Substitutions in a minibinder against a phosphoglycolate phosphatase

The starting design was a 93-residue minibinder modelled against phosphoglycolate phosphatase from Verrucomicrobiota. All structures and outcomes here were computed, and none was measured.

Target: MTLLGFKSGWNGKESRAAALWPLRSGMDWTQVRHVIWDWNGTLLDDAWLCREIMNGQLRKRGLPTLRAERYEAIFDFPVEGYYRKVGFDWKKESFEEAGTEFIVEYEKRKTECRLQIGARELLQQVERAGCSQAVLSAYSHGSLEGFLGHFGVRGYFKSVAGSRNHYAEGKVEDGLRMLQELHVLPSETLLIGDTTHDAEVARAMGVGCVLIPCGHNSRDRLDRCGVEVVAGLGDLALDFLRRK

Starting design: MKKKITKKQRRELFKKLRKMTDEEIKAHILKTAKINPRLGYTLALLYADGYGEAFASGSSFGDSDMLFSDDLYSDSDFDDVYISDDEFDAILA

A model of the two together, with the target as the first chain:
Amino acid sequence: MTLLGFKSGWNGKESRAAALWPLRSGMDWTQVRHVIWDWNGTLLDDAWLCREIMNGQLRKRGLPTLRAERYEAIFDFPVEGYYRKVGFDWKKESFEEAGTEFIVEYEKRKTECRLQIGARELLQQVERAGCSQAVLSAYSHGSLEGFLGHFGVRGYFKSVAGSRNHYAEGKVEDGLRMLQELHVLPSETLLIGDTTHDAEVARAMGVGCVLIPCGHNSRDRLDRCGVEVVAGLGDLALDFLRRK
Amino acid sequence: MKKKITKKQRRELFKKLRKMTDEEIKAHILKTAKINPRLGYTLALLYADGYGEAFASGSSFGDSDMLFSDDLYSDSDFDDVYISDDEFDAILA
């Protein structure tokens, strides 16, 4: 993904996925050897910033602003549809114009974001549990590497894959390449994210999935994905601690 | 009247952007999006990716030469950008 889903065109990438791994309910944590983290809204606490920027855009247009509950209920991919739901009128402007405003403001303010509370400790605990770790994100690869360096957490990850505009590749394809390069079994691999899209990516990769309602999607939406939903990062840390 | 943006036009635009401060680049991208939305959006995406590369390399000053170097993009990033001569001149102005 380009920045937060603004790059359109999930073209045929799904046809390359071997989505044989069922979504897990009642996961057996003792089987997990490898953890793939999503970034935005999962390890990075940026949902508040995304909502603030959208609300600034809405105010400029005389449109109703979003409270957190509404944002979490409606944010989805592709983001153009989300823009229509919040009231953007493509007769008055293009999606590209509105998207440009968002991207520019996000990049200006992104350093105001912090890691999710407990994220650094959780990375340590997953490492101590003997799991390897990676980051897979639809966010720009260069910006992702910059964030990981900025927070001093890059060293936890054997692999990092963000979106690279120049290669026109999707998150599923990047994830499948990551599994191959790391020589890991999908059946021992867990993807952890904060959106229903993360569950879709995990299914297409054939890996397990856990969702945490700490970012861009509401608990209610995540509960309907048919995958394990853990209340918070602290609860997830306890799950890894107990598996030892 | 509108035609696919040429390599020469892209290089000319990038040469101008490389001389700008970070604040000037942001303002220019927003201005470009009002004149030619697809080009502005494309520049915003490249800006985001290039800024992250500069940040990862340890550059704290936002050097615009790094943001819009020839290595940041492929020709395919501009495949759907169509622009008239009038629009291009206004963007460079």

The binder's second and third helices lay against the target helix running through Glu96, Thr100, Ile103, Val104 and Glu107. The far end of the third helix reached a neighbouring target helix, from Gly142 to His150. Each step was compared with the template, the best design up to that point.

The first step changed histidine 28 to glutamine and tyrosine 51 to lysine. The histidine had no steady target contact, and the tyrosine grazed target Glu107 and Lys110. Predicted binding was improved, and both substitutions entered the template. Gln28 made no steady contact either, Lys51 only brushed Glu107, and binder Asp77 lost its hydrogen bond to target His166. A positive charge near Glu107 may have helped, but the contacts do not explain the gain.

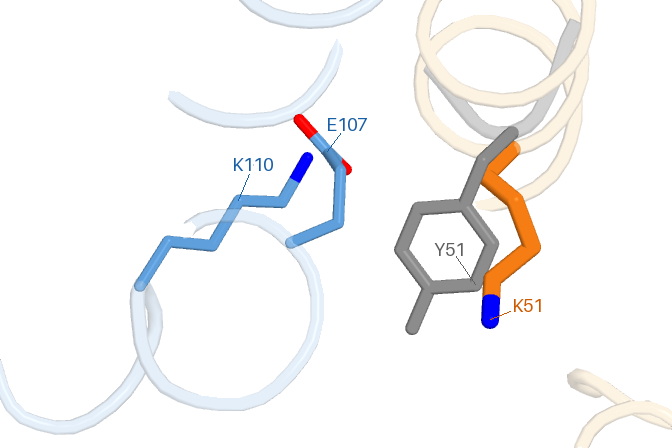
Tyrosine 51 to lysine near target Glu107 and Lys110, with the old side chain gray, the new one orange and target residues blue. Only one of the repeated predictions is pictured each time, with dashes for its possible hydrogen bonds; some don't hold up in repeat predictions, and the text doesn't count them.

Next came tyrosine 41 to arginine. The tyrosine rested against target Glu96, Gly99 and Ile103, with its backbone hydrogen-bonded to Thr100. Predicted binding was much weaker. The arginine gave up these contacts and lay against target Tyr167, suggesting that a flexible, charged chain could not replace a flat ring over the surface that Gly99 leaves open.

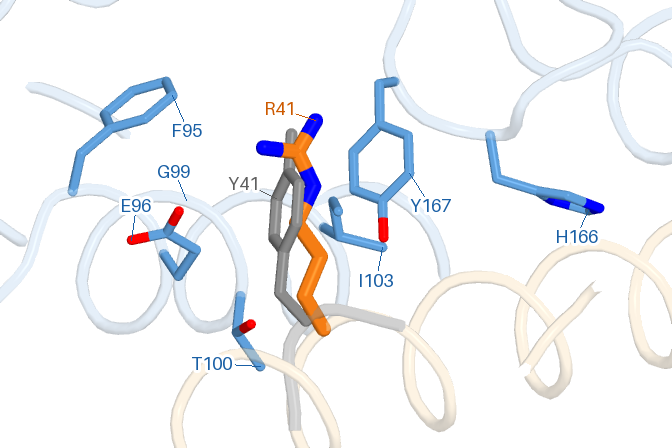
Tyrosine 41 to arginine, with target Glu96, Gly99, Ile103 and Tyr167.

Tyrosine 41 to threonine was then paired with phenylalanine 55 to isoleucine, at the ring covering target Gly146 and His150. The pair came out far behind in the prediction. Thr41 hydrogen-bonded to target Thr100 and the Glu96 backbone but no longer covered Gly99 or Ile103, while Ile55 kept only Gly146. The new bonds probably could not repay the lost aromatic packing.

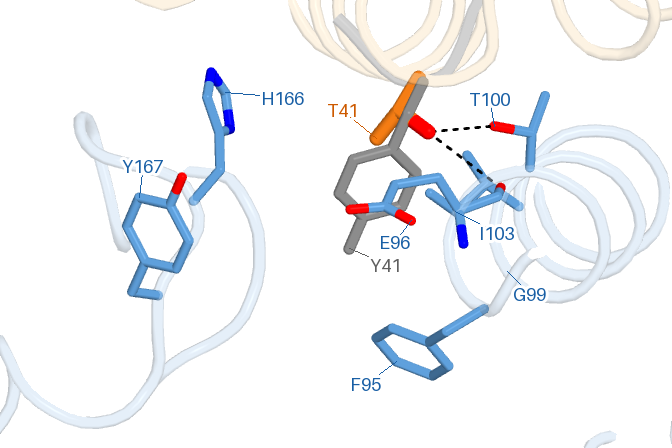
Tyrosine 41 to threonine, with target Glu96, Gly99, Thr100 and Ile103.

The fourth step changed isoleucine 29 to methionine and tyrosine 47 to asparagine. The isoleucine lightly touched target Thr100 and Val104, and the tyrosine grazed Glu107. Predicted binding was essentially unchanged, so the template stood. Met29 kept the same light contacts, Asn47 had no steady partner, and binder Arg38 gained packing against target Tyr167. Both sites seemed peripheral enough to accept these replacements.

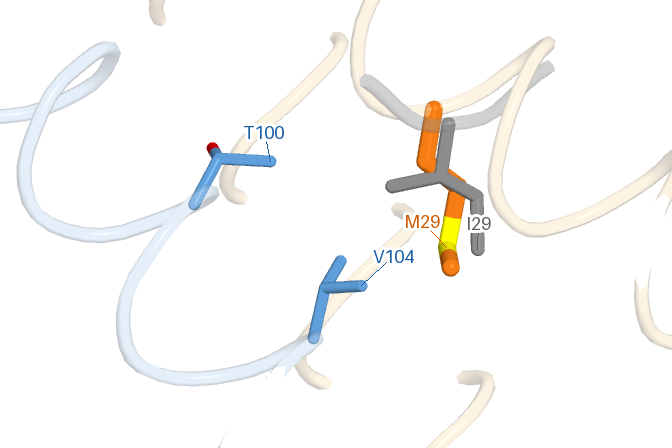
Isoleucine 29 to methionine beside target Thr100 and Val104.

Proline 37 to tyrosine altered a residue that sat against target Ser94 at the start of the third helix. The substitution was predicted to be strongly deleterious. The complex could not be placed with confidence, so the cause was uncertain. Proline suits the first turn of a helix, and a bulky ring may have found no room there.

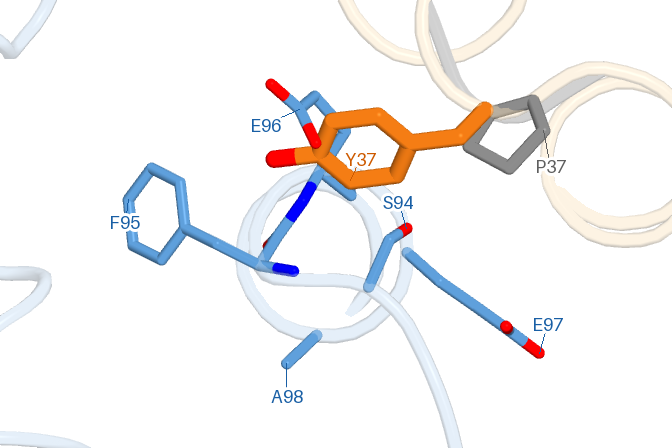
Proline 37 to tyrosine, laid onto the earlier pose, with target Ser94 through Ala98.

Alanine 44 to glycine was made together with alanine 48 to glutamate. These methyl groups met target Ile103 and Glu107, respectively. Predicted binding was reduced. Gly44 kept only a faint contact with Ile103. Glu48 reached target Met1, Ile103 and Ser140, and its backbone hydrogen-bonded to Ser143, but its charge lay close to Glu107. Repulsion, lost packing or a helix loosened by glycine could each have contributed.

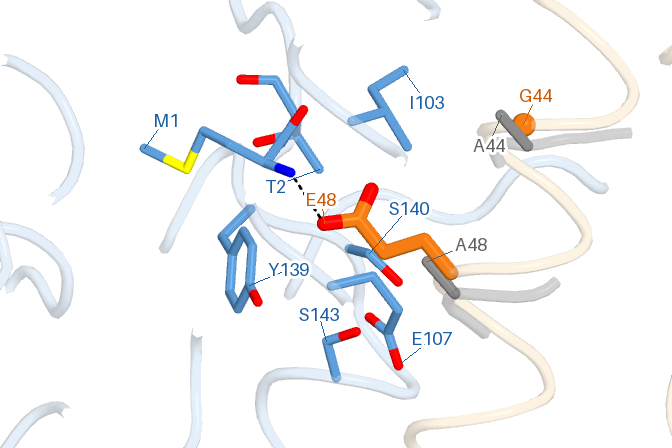
Alanine 48 to glutamate and alanine 44 to glycine, with target Ile103, Glu107, Ser140 and Ser143.

The seventh step combined aspartate 49 to tyrosine with alanine 56 to valine. The aspartate lay against target Gly142 and hydrogen-bonded to its backbone and to Ser140, while the alanine touched Glu145. This variant came out behind in the prediction. Tyr49 leaned on target His141 and Gly142 without those bonds, and Val56 met Glu145 and Gly146. Losing the polar anchor was a plausible cause, though the valine's part was unresolved.

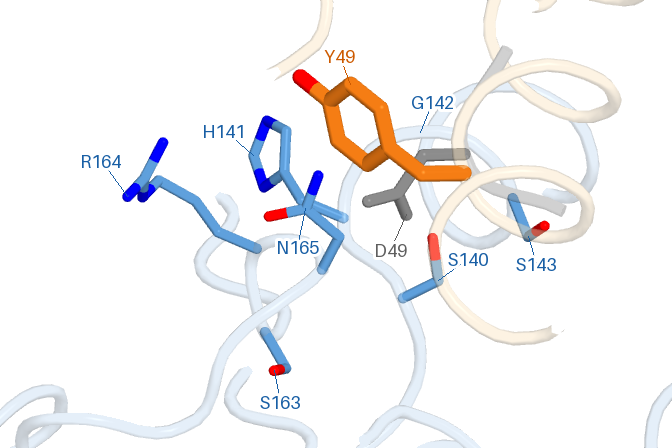
Aspartate 49 to tyrosine, with target Ser140, His141 and Gly142.

Alanine 44 to aspartate replaced the methyl facing target Ile103. Predicted binding was greatly reduced. No reliable arrangement of the complex emerged, but pressing a carboxylate against a hydrophobic side chain would be expected to strip it of water with little in return.

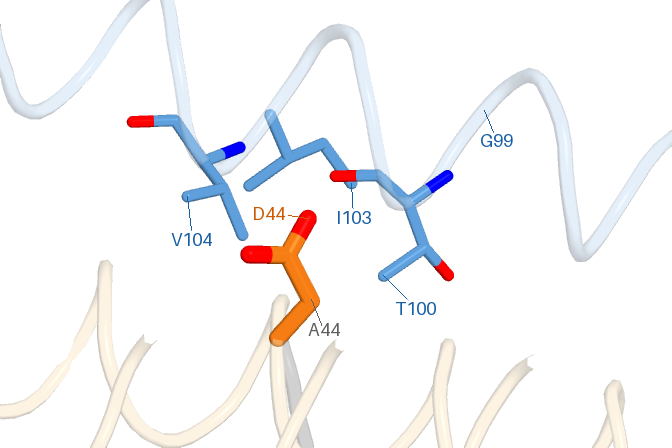
Alanine 44 to aspartate, laid onto the earlier pose, with target Gly99, Thr100, Ile103 and Val104.

Alanine 44 to methionine put a longer, nonpolar chain at the same contact with target Ile103. It too fell far behind in the prediction. The methionine touched target Thr100, Ile103 and Val104, but binder Tyr41 lost its backbone bond to Thr100 and binder Leu45 left Ile103. The extra bulk probably wedged the helices apart.

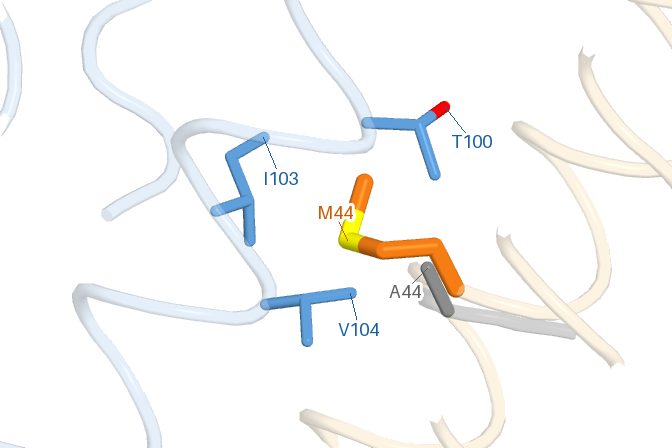
Alanine 44 to methionine against target Thr100, Ile103 and Val104.

In the tenth step, alanine 33 to aspartate accompanied aspartate 49 to tyrosine. The alanine sat against target Thr100, and the aspartate bonded to Ser140 and Gly142. The combination was predicted to be highly deleterious. Asp33 hydrogen-bonded to Thr100 and touched acidic target Glu97. Tyr49 swung toward target Met1, Asn165 and His166, bonding to the Arg164 backbone. Binder Phe55 and Ala56 picked up contacts, but Leu30 left target Thr100 and Val104, suggesting that the binder had shifted at the expense of its central packing.

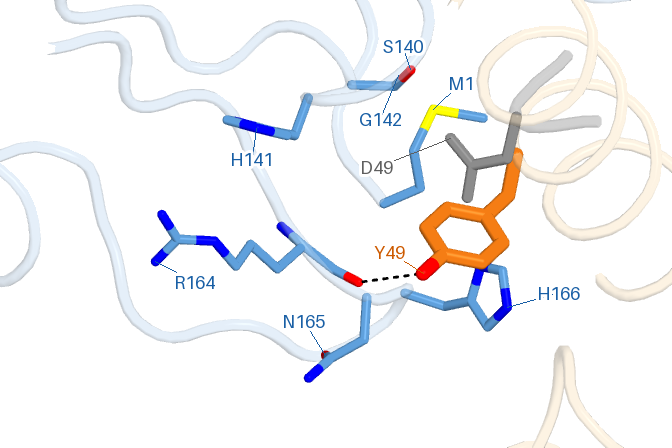
Aspartate 49 to tyrosine, with target Met1, Ser140, Gly142, Arg164, Asn165 and His166.

Alanine 44 to threonine placed a small branched residue opposite target Ile103. Predicted binding was far weaker. The threonine touched Ile103 and hydrogen-bonded to target Thr100, yet binder Leu30 lost Val104, Leu45 lost Ile103, and Tyr41 lost its backbone bond. Even this modest enlargement apparently exceeded the available space.

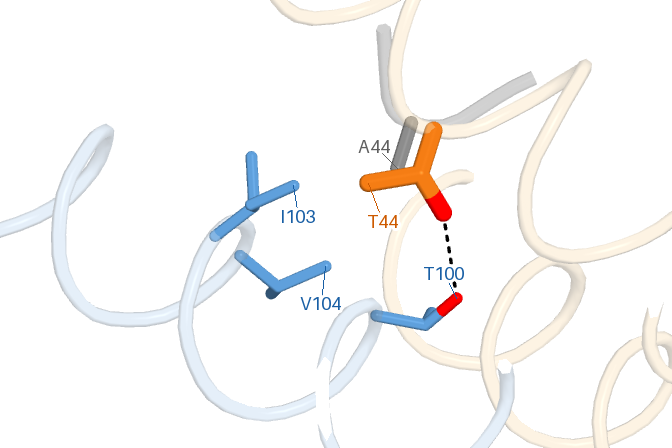
Alanine 44 to threonine, with target Thr100, Ile103 and Val104.

Alanine 56 to glycine removed the methyl touching target Glu145. The change was predicted to be neutral and was not carried forward. The glycine only skimmed target Gly146, Gly149 and His150, so the methyl had probably contributed little.

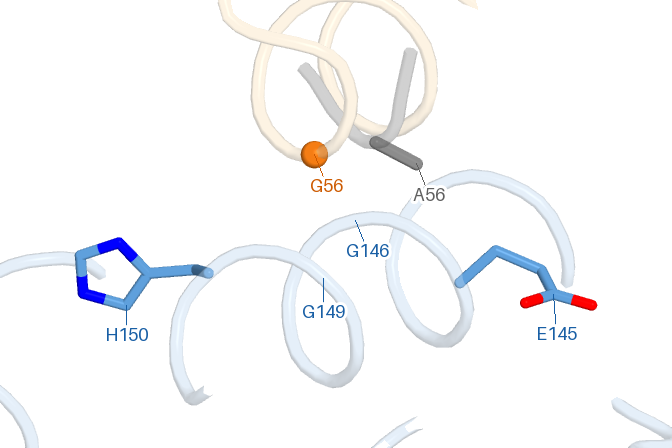
Alanine 56 to glycine near target Glu145, Gly146, Gly149 and His150.

The thirteenth step joined alanine 44 to isoleucine with aspartate 77 to tryptophan. The alanine met target Ile103, and the aspartate, in a loop, grazed Arg164. Predicted binding was sharply reduced. Ile44 contacted target Thr100, Ile103 and Val104, and Trp77 spread over Arg164, Asn165 and His166. Crowding at position 44 would fit the earlier steps, although the tryptophan's effect was not isolated.

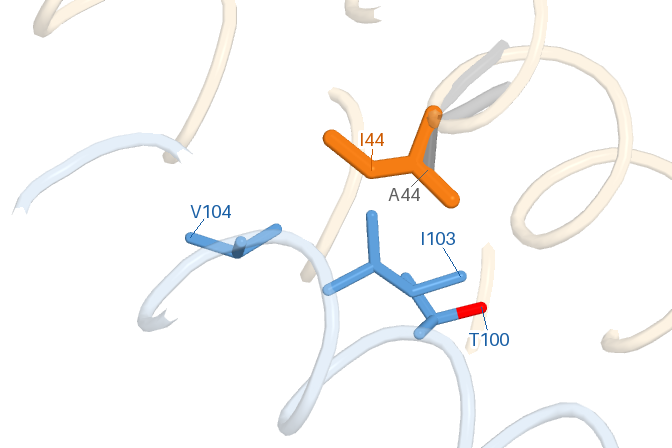
Alanine 44 to isoleucine against target Thr100, Ile103 and Val104.

Isoleucine 29 to asparagine revisited the light contact with target Thr100 and Val104. Predicted binding was weaker. The asparagine brushed only Thr100. Since methionine had been tolerated in a paired step, the site seemed to prefer a nonpolar chain, whether for reaching Val104 or for supporting the binder's own fold.

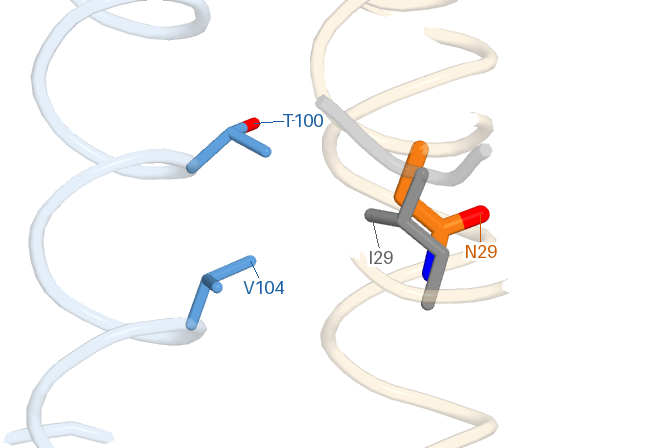
Isoleucine 29 to asparagine beside target Thr100 and Val104.

Arginine 38 to tyrosine was tried with aspartate 49 to glutamate. The arginine formed a salt bridge with target Glu96 and a hydrogen bond to Tyr167, and the aspartate bonded to Ser140 and Gly142. The prediction put this pair far behind. Tyr38 kept only packing against Glu96. Glu49 still touched Gly142 but traded its hydrogen bonds for a salt bridge with target Arg164, which apparently did not offset the polar contacts lost across both sites.

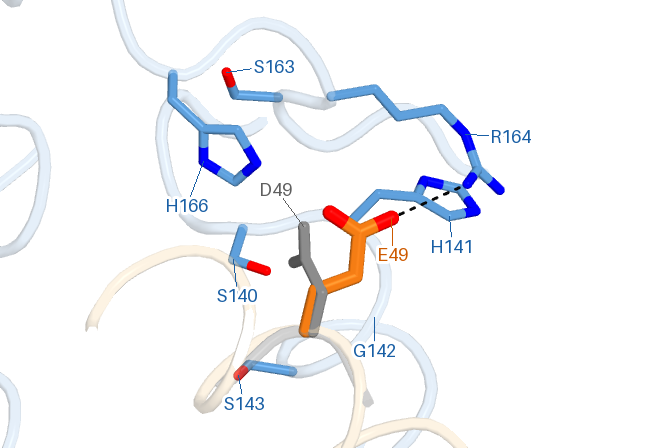
Aspartate 49 to glutamate, with target Ser140, Gly142 and Arg164.

Lysine 26 to arginine changed a second-helix residue lying against target Val104. It was predicted to be beneficial and joined the template. The arginine kept Val104 and extended to target Lys108, while binder Ile29 settled against Val104. The added packing probably outweighed the closeness of the positive charges on Arg26 and Lys108.

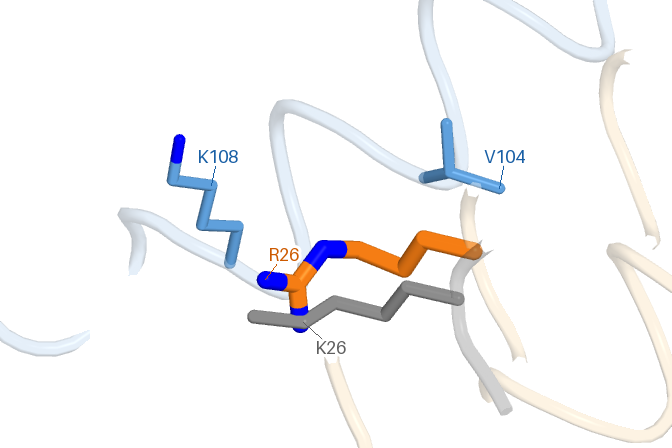
Lysine 26 to arginine, with target Val104 and Lys108.

Another step paired glycine 40 to aspartate with glutamate 53 to isoleucine. The old residues lightly touched target Thr100 and Gly142, respectively. Predicted binding was much reduced. Asp40 hydrogen-bonded to Thr100, Ile53 still only grazed Gly142, and binder Asp49 packed against Gly142. However, binder Leu30 and Ala33 lost Thr100, and Arg38 lost its packing against target Glu96. The new side chain at position 40 may have pushed its neighbours away, though it was not tested alone.

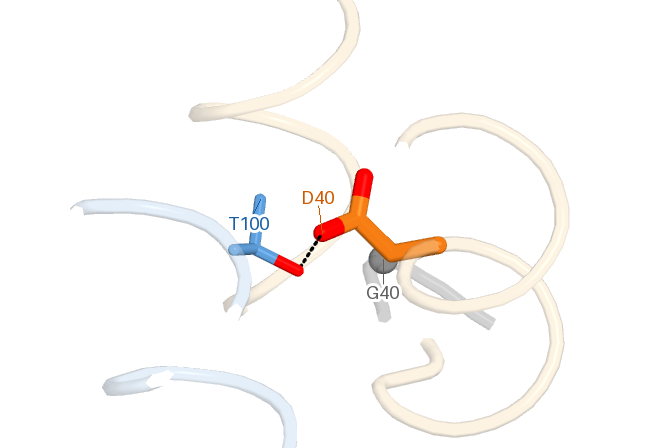
Glycine 40 to aspartate beside target Thr100.

The best design overall carried lysine 26 to arginine, histidine 28 to glutamine and tyrosine 51 to lysine. It came out far ahead of the start in the prediction, with a confidently modelled interface.

Final design: MKKKITKKQRRELFKKLRKMTDEEIRAQILKTAKINPRLGYTLALLYADGKGEAFASGSSFGDSDMLFSDDLYSDSDFDDVYISDDEFDAILA

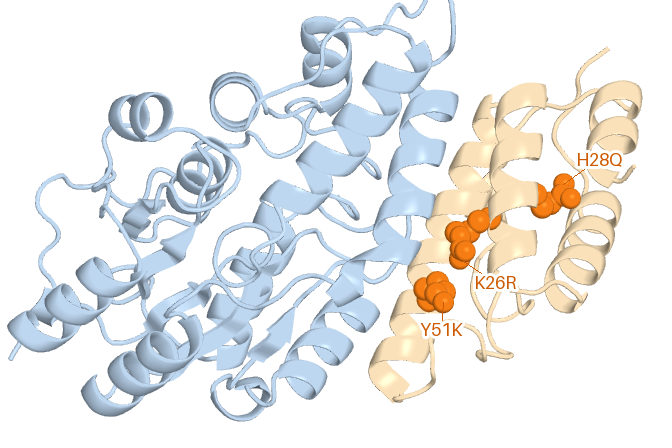
The final complex, with the target pale blue, the binder pale orange and side chains that differ from the start as orange spheres.

For this target, the predictions favor a close fit along Thr100, Ile103 and Val104. On the binder, that meant alanine at 44, a tyrosine ring at 41 over target Gly99, proline at 37, a nonpolar residue at 29, and arginine at 26 reaching across target Val104. Binder Leu30 and Leu45 were never varied, but several unfavorable steps dislodged one or both.

Paired steps gave less certain support for keeping binder Ala33, Gly40 and Ala48 small, Arg38 opposite target Glu96, Phe55 over target Gly146 and His150, and a short Asp49, although its hydrogen bonds were absent from the final model. Binder positions 28, 47, 51 and 56 appeared more permissive. The predictions argue against added bulk or acidic groups in the tight centre, where a new hydrogen bond to target Thr100 repeatedly came with lost packing and weaker predicted binding.